# Side-chain replacements in a minibinder against a DUF1579 protein

The target is a DUF1579 domain-containing protein from Kordiimonadales.

Target sequence: MRTICLAPAIALFALSAPATAQSAYSCADTPGFHDFDFWLGNWSVTDRATGKHAGENRIEAIEAHCALVETWAGNGGSTGMSLNLYNPVTARWRQVWVSAGGYSIDIEGRLKDGAMVLEGSIFYYGQPAAIPFRGTWSAEADGSVRQYFQQYDAKTSTWNDWFDGRYERVKAVPQP

Starting minibinder: SRYDELMARAQRLMKQFQEALDAMKKSPGDGKDRAALRGQMQSMMQELQDLLRELQEAAARDGR

Here is the predicted structure of the unmutated complex.
Amino acid sequence: MRTICLAPAIALFALSAPATAQSAYSCADTPGFHDFDFWLGNWSVTDRATGKHAGENRIEAIEAHCALVETWAGNGGSTGMSLNLYNPVTARWRQVWVSAGGYSIDIEGRLKDGAMVLEGSIFYYGQPAAIPFRGTWSAEADGSVRQYFQQYDAKTSTWNDWFDGRYERVKAVPQP
Amino acid sequence: SRYDELMARAQRLMKQFQEALDAMKKSPGDGKDRAALRGQMQSMMQELQDLLRELQEAAARDGR
Repeated sequence: MRTICLAPAIALFALSAPATAQSAYSCADTPGFHDFDFWLGNWSVTDRATGKHAGENRIEAIEAHCALVETWAGNGGSTGMSLNLYNPVTARWRQVWVSAGGYSIDIEGRLKDGAMVLEGSIFYYGQPAAIPFRGTWSAEADGSVRQYFQQYDAKTSTWNDWFDGRYERVKAVPQP
Repeated sequence: SRYDELMARAQRLMKQFQEALDAMKKSPGDGKDRAALRGQMQSMMQELQDLLRELQEAAARDGR
């Protein structure tokens, strides 16, 4: 008589229900969330004022296209990040930039005539006041992007250039 | 006194401005690091001008 060890294999049914797109809001399917898509990618950035390479920038869609995140690596080892979001209730974009250099930028606006135009403030940590600040991103015909930032000088009543960057696409750059 | 407080703040601000100048000398010469230093120095100069105006007003009240 052969001893048959029948161990019952308990099959664990992992019930995977298909995700239904009909039960949730979709940022990816809403046109306004795509206004800034021309900035997505991996970029080599040149300072247009000097013609010198300034750093590398990566812009990625996150949270199922509800936001974009920027990760900046400057040539001198400086870094910064921004969160960029479209608010469909107000139809406005907002960027918050932070840097280990001890400053932040908080600007908002909209796509206007094919350019992203944001206005608000720069905050230098340790200084008592917000300074008016503005930025424009433009997609160029050659596939590059221009990022043009200015800071207001209340003493002269002028907008001074802060950074004027030329973005040229590269393949993905390894990040630490 | 108000004058002494303003003078102390002005002295700290001048030290901070010198520190920003020193950091500018060490900057790579391009990119957002130098942009931030230039913008910060602009802000410090505007604050210093405001402090000097307040010091003049405080000195007038105190007979200095």

All structures and effects described here come from computation, not from experiment.

## 1. E47Y

Binder E47, in helix 2, rests against target P128. The E47Y mutant brings no predicted gain and no loss, so the starting design remains the current lead. Y47 also rests on P128, which suggests that the ring adds little to what the glutamate already offers this loop proline.

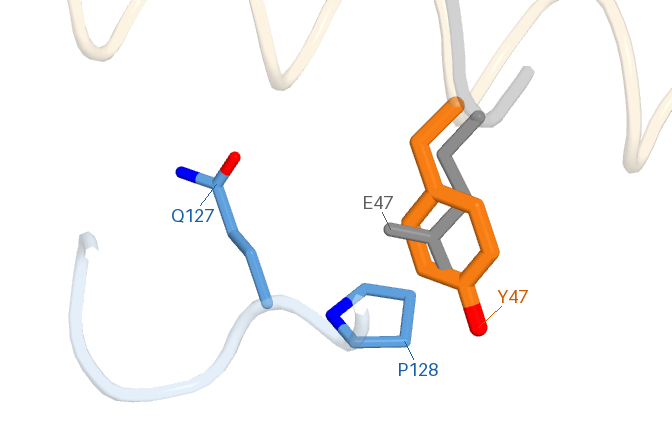
E47Y beside target Q127 and P128, with the old side chain gray, the new one orange and target residues blue. In every panel, a dashed line is a polar contact in that particular model; some don't hold up in repeat predictions, and the text doesn't count them.

## 2. A35T+E47A

In helix 2, binder A35 lies against target W162 and makes a backbone hydrogen bond to it, while E47 meets target P128. Once both are replaced, the binder is predicted to hold the target far more loosely. No reliable complex emerges. Branched threonine may crowd the tryptophan, or alanine may give up the proline contact; the effects cannot be separated.

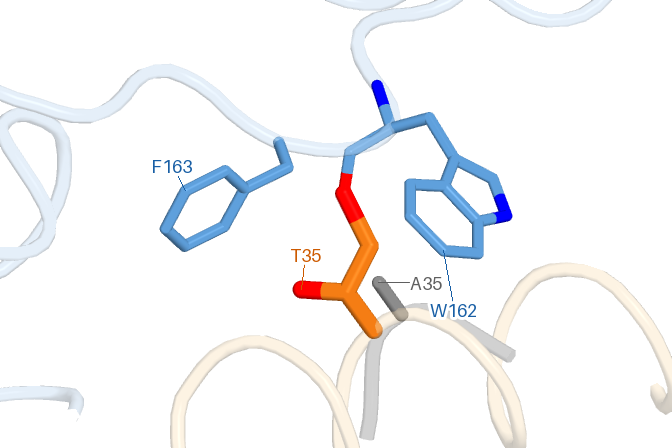
A35T with target W162 and F163.

## 3. L13H+A36M+Q46W

Binder L13, in helix 1, has no lasting target contact. In helix 2, A36 touches target Y103 and Q46 hydrogen-bonds to target D153. Predicted binding deteriorates after these replacements.

H13 stays off the interface, M36 still meets Y103, and W46 keeps the hydrogen bond while leaning on target D153 and K155. These contacts do not explain the loss, though a polar histidine in place of leucine might disturb the binder's own packing.

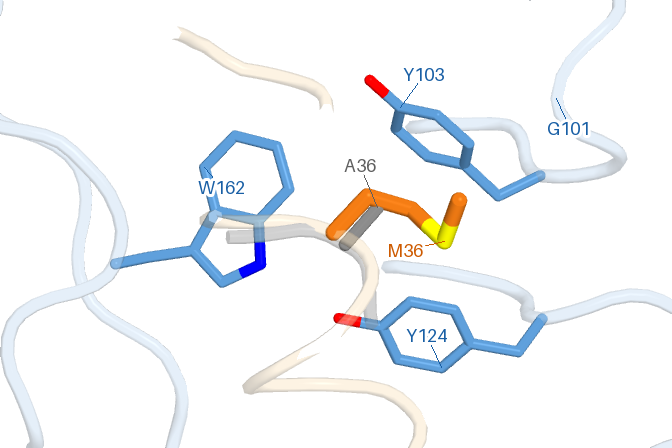
A36M among target G101, Y103, Y124 and W162.

## 4. A36V+M44F

Binder A36 sits against target Y103, and M44, further along helix 2, grazes target Q127. The computed effect of this pair is unfavorable for binding. V36 reaches target W162 as well as Y103, and F44 settles on Q127, but binder K32 loses contact with target W97. The added bulk may shift the helix, trading one contact for others.

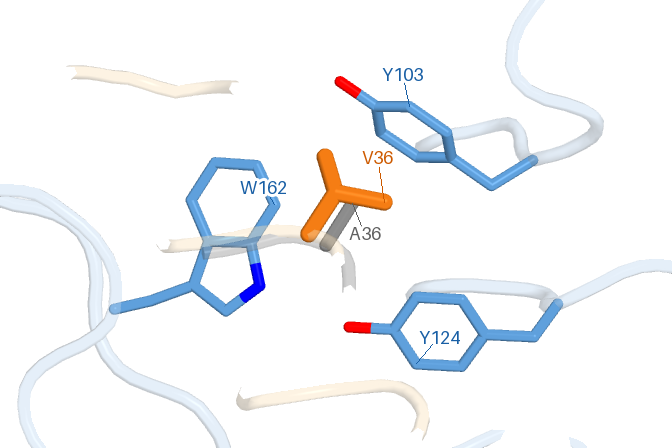
A36V with target Y103, Y124 and W162.

## 5. A35I+Q42Y

Binder A35 adjoins target W162. Q42, also in helix 2, lies against target D153 and hydrogen-bonds to N160 and the backbone of Y152. This mutant's modelled binding is far weaker than that of the current lead, and it has no dependable placement on the target. Isoleucine may be too large beside W162, and tyrosine is unlikely to reproduce the hydrogen bonding of the glutamine amide.

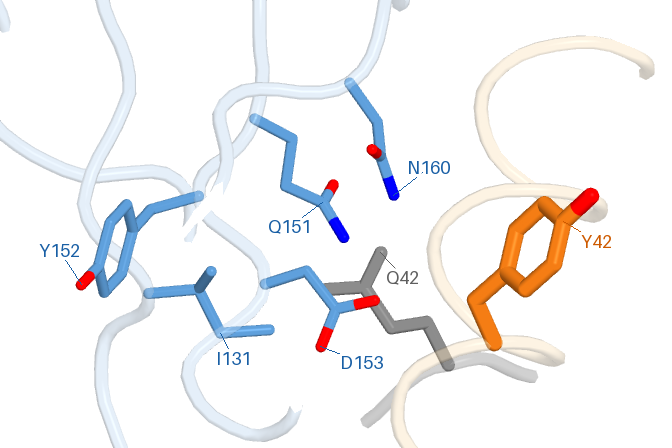
Q42Y with target I131, Q151, Y152, D153 and N160.

## 6. G31A+M44A+Q49I

Along binder helix 2, G31 brushes target D47, A54 and F163, M44 brushes Q127, and Q49 leans on K155. With these replacements, predicted affinity falls sharply. The bound arrangement is too uncertain to read contacts from. Position 31 may need glycine's small size or backbone freedom, but either of the other replacements could be responsible.

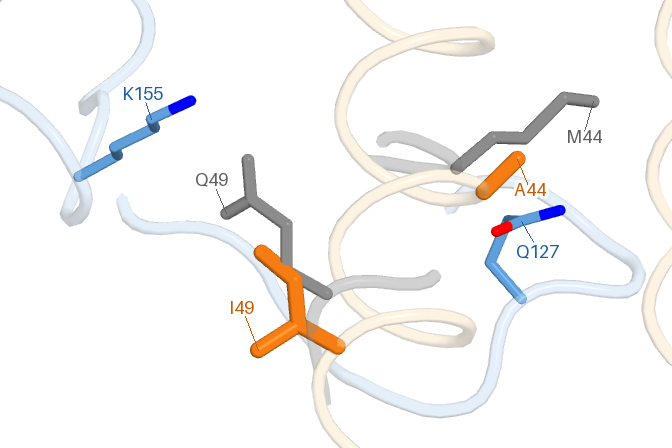
Q49I and M44A near target Q127 and K155, with the mutant laid onto the earlier design's pose.

## 7. D30R

Binder D30, in the loop between the helices, lies against target K52. The D30R mutant is one to drop, as it is predicted to bind worse. R30 loses that contact and only skims target D47, T50, H53 and A54. A long, positively charged side chain plausibly suits the neighborhood of a lysine less well than aspartate does.

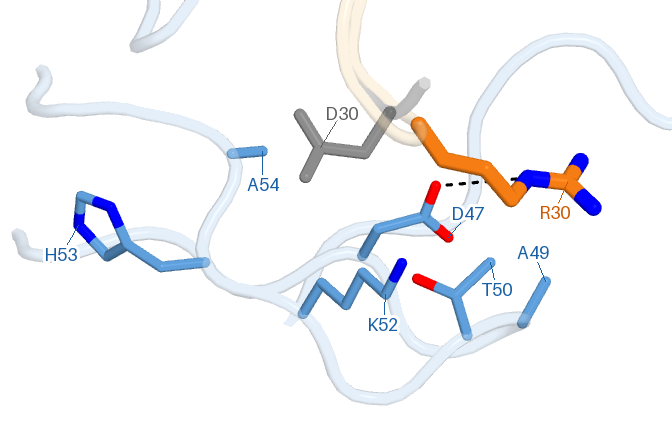
D30R with target D47, T50, K52, H53 and A54.

## 8. R9S

Binder R9, in helix 1, only just reaches target P128. Once serine takes its place, the binder is expected to bind about as before, and the current lead stands. S9 has no persistent target contact, so the arginine's glancing touch probably contributes little.

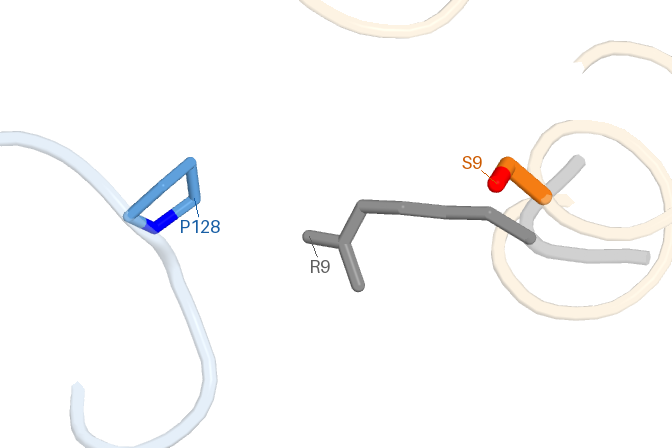
R9S near target P128.

## 9. D4E+Q46N+E47Y

Binder D4, in helix 1, is off the interface, Q46 hydrogen-bonds to target D153, and E47 rests on target P128. Predicted binding improves after these replacements, and the mutant becomes the current lead.

E4 remains off the interface and Y47 stays on P128. N46 keeps the bond to D153 and adds contact with target K155. The shorter amide may fit this polar spot more snugly. E47Y alone is neutral in mutant 1, but neither of its companions is tested alone, so the gain belongs to the set.

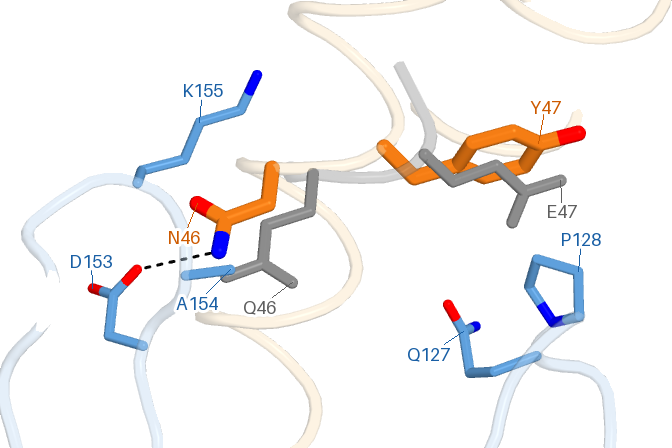
Q46N and E47Y with target Q127, P128, D153, A154 and K155.

## 10. G31F+G39W+Q40M

In binder helix 2, G31 lightly touches target D47, A54 and F163, G39 makes a backbone hydrogen bond to target Q151, and Q40 lies on target Y124. The computed effect is strongly unfavorable for binding, with no credible docked structure. The glycines probably let the helix approach the target's strands closely, leaving little room for aromatic rings, although no single replacement can be blamed.

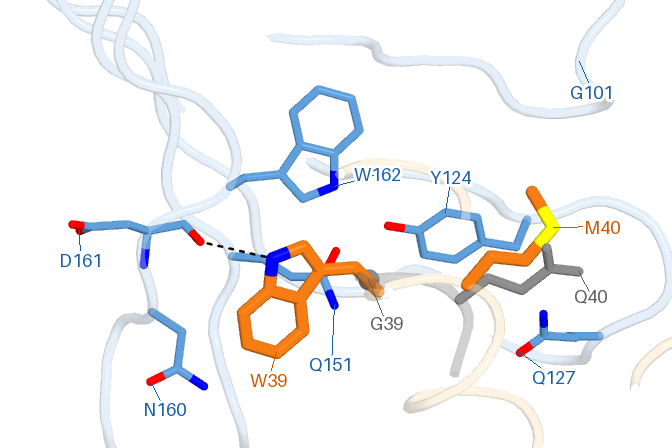
G39W and Q40M with target Y124, Q127, Q151, N160 and W162.

## 11. R34K+A35L+M44F

Binder R34, in helix 2, makes no sustained target contact, A35 sits against target W162, and M44 grazes target Q127. Modelled binding of this mutant is much weaker than the current lead's, and its position on the target is unresolved. As in mutants 2 and 5, a larger residue at 35 accompanies the loss, which hints at crowding without isolating it.

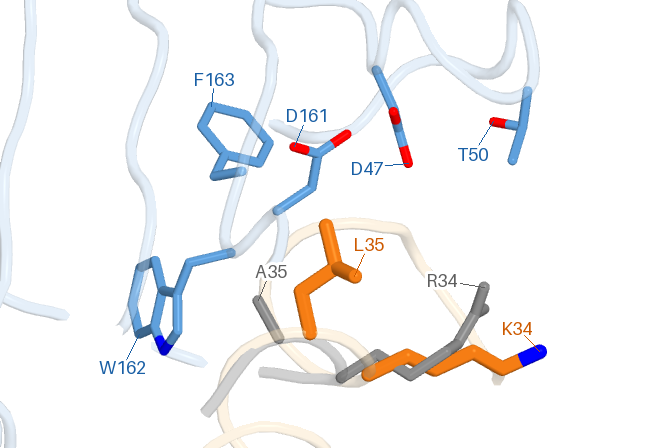
A35L and R34K with target D47, T50, D161, W162 and F163.

## 12. R53E

Binder R53, late in helix 2, holds its positive charge close to that of target K155. With R53E, predicted affinity stays about where it is, and the replacement is not carried forward. E53 removes the like-charge pairing but forms no stable contact of its own. Any repulsion here may be weak, perhaps because water screens it.

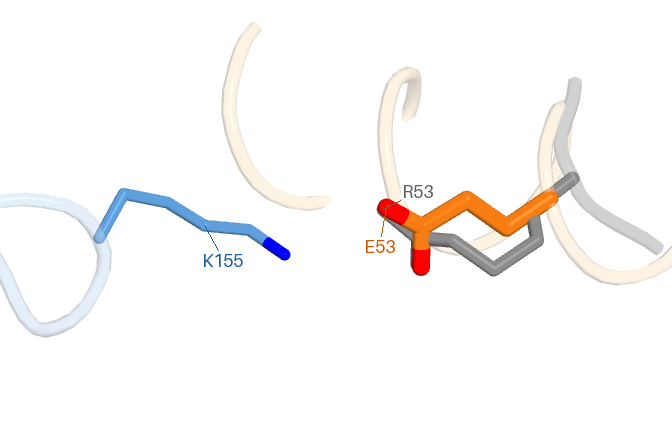
R53E near target K155.

## 13. Q40L+Y47R

Binder Q40 lies on target Y124, and Y47 on target P128. The Q40L+Y47R mutant is a keeper: it is predicted to bind better and becomes the current lead.

L40 touches target Q127 as well as Y124, while R47 keeps the proline contact and hydrogen-bonds to Q127. Leucine offers a nonpolar surface to the tyrosine ring, and arginine combines a chain that can lie along proline with a tip that donates hydrogen bonds. Either or both may account for the gain.

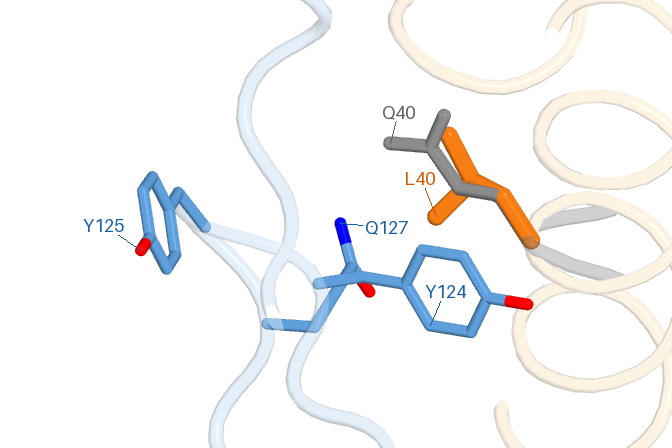
Q40L with target Y124, Y125 and Q127.

## 14. A35I

Binder A35 nestles against target W162 and hydrogen-bonds to it through the backbone. Once isoleucine is introduced, the modelled binder holds the target far more loosely.

I35 touches target W162 and F163, but the hydrogen bond is gone and binder K32 loses its contact with F163. The branched side chain probably props the helix away from the strand. This replacement suffices for a large loss, supporting the crowding suspected with threonine and leucine.

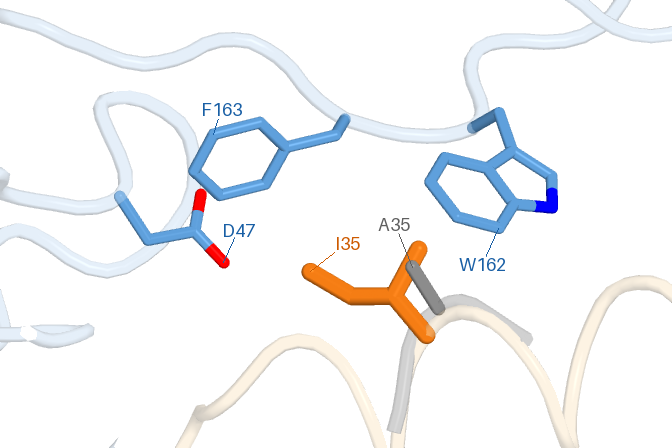
A35I with target D47, W162 and F163.

## 15. Q16V+A35P

Binder Q16, in helix 1, hydrogen-bonds to target Q127 in the current lead, and A35 engages target W162. Predicted binding deteriorates after the two replacements. Compact P35 preserves both the backbone bond and the contact with W162, whereas V16 merely grazes Q127. The cost may come from the missing bond to Q127, from proline straining the helix, or from both.

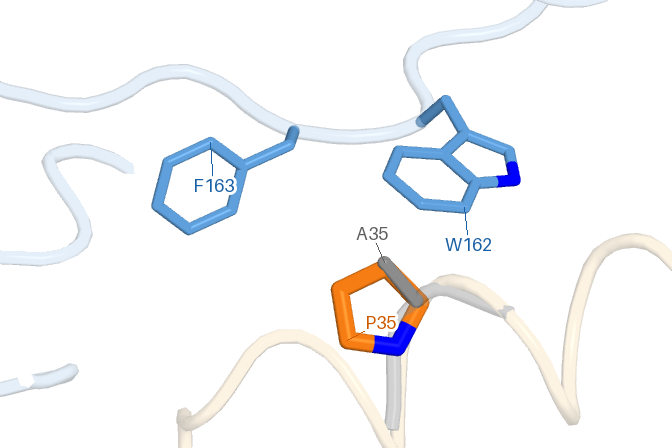
A35P with target W162 and F163.

## 16. S43F

Binder S43, in helix 2, makes only faint contact with target I131 in the current lead. The computed effect of S43F is favorable for binding, and this mutant takes over as the current lead.

F43 presses against target Q127 and I131, and binder Q49 picks up contact with target K155. The ring likely fills space that serine leaves empty, covering the nonpolar isoleucine.

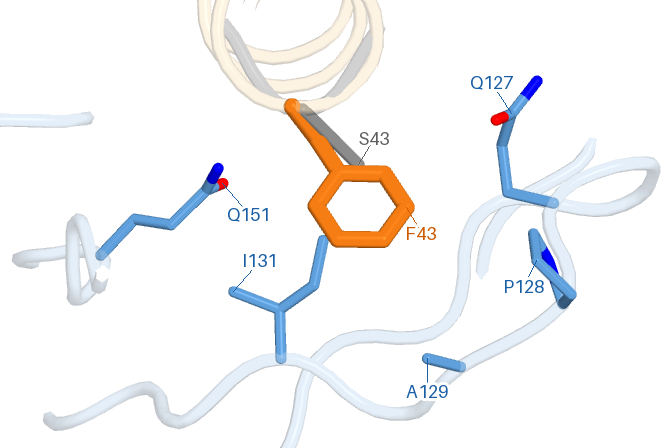
S43F with target Q127, P128, A129, I131 and Q151.

## 17. D30H+K32P+D33R

Binder D30 now skims target A54, G74, N75, G76 and S78. Early in helix 2, K32 forms a salt bridge with target E70, hydrogen-bonds to Q147 and lies against W72 and F163, while D33 touches target S78. This mutant's predicted binding is on par with that of the current lead, which is retained.

H30 meets target T50 and K52, P32 sits among target W72, W162 and F163, and R33 stays on S78. The lysine's polar bonds disappear, as does the contact of binder P28 with target G76. New packing may offset those losses.

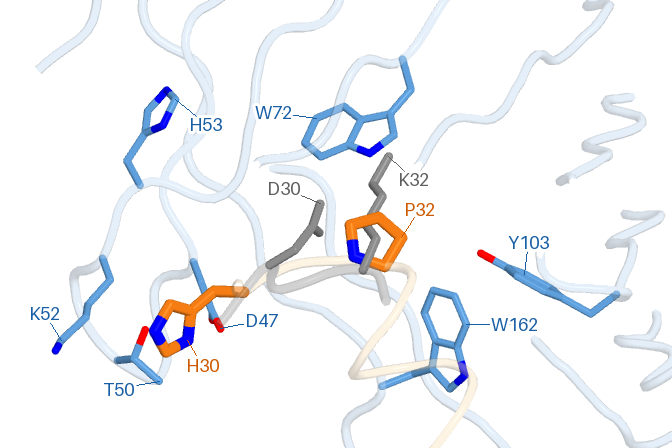
K32P and D30H with target T50, K52, W72, Y103 and W162.

## The final design and what the target favors

The best design overall is mutant 16, which carries D4E+Q40L+S43F+Q46N+E47R relative to the start. It is predicted to bind far better than the starting design, and its interface is modelled with confidence.

Final sequence: SRYEELMARAQRLMKQFQEALDAMKKSPGDGKDRAALRGLMQFMMNRLQDLLRELQEAAARDGR

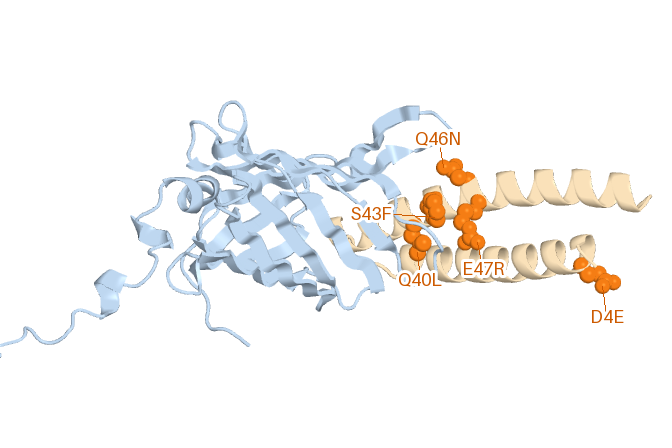
The whole final complex, with the target pale blue, the binder pale orange and side chains that differ from the start as orange spheres.

The predictions favor an interface carried by binder helix 2, supported by a hydrogen bond from Q16 in helix 1 to target Q127. Toward the target's Y124 to I131 stretch, they favor substantial side chains. Phenylalanine at 43 is the one gain traced to a single replacement, while leucine at 40 and arginine at 47 help as a pair. Toward target D153 and K155, the best design uses polar amides at 42, 46 and 49. Binder K32 links target E70 to the nearby aromatic residues, though proline is tolerated there when its neighbors change too.

Where the helix meets target W162, Y103, F163 and Q151, the predictions favor small residues: alanine at 35 above all and, on the evidence of combined replacements only, alanine at 36 and glycine at 31 and 39. They argue against added bulk at these positions, even when it creates new contacts, and against arginine at binder position 30 beside target K52.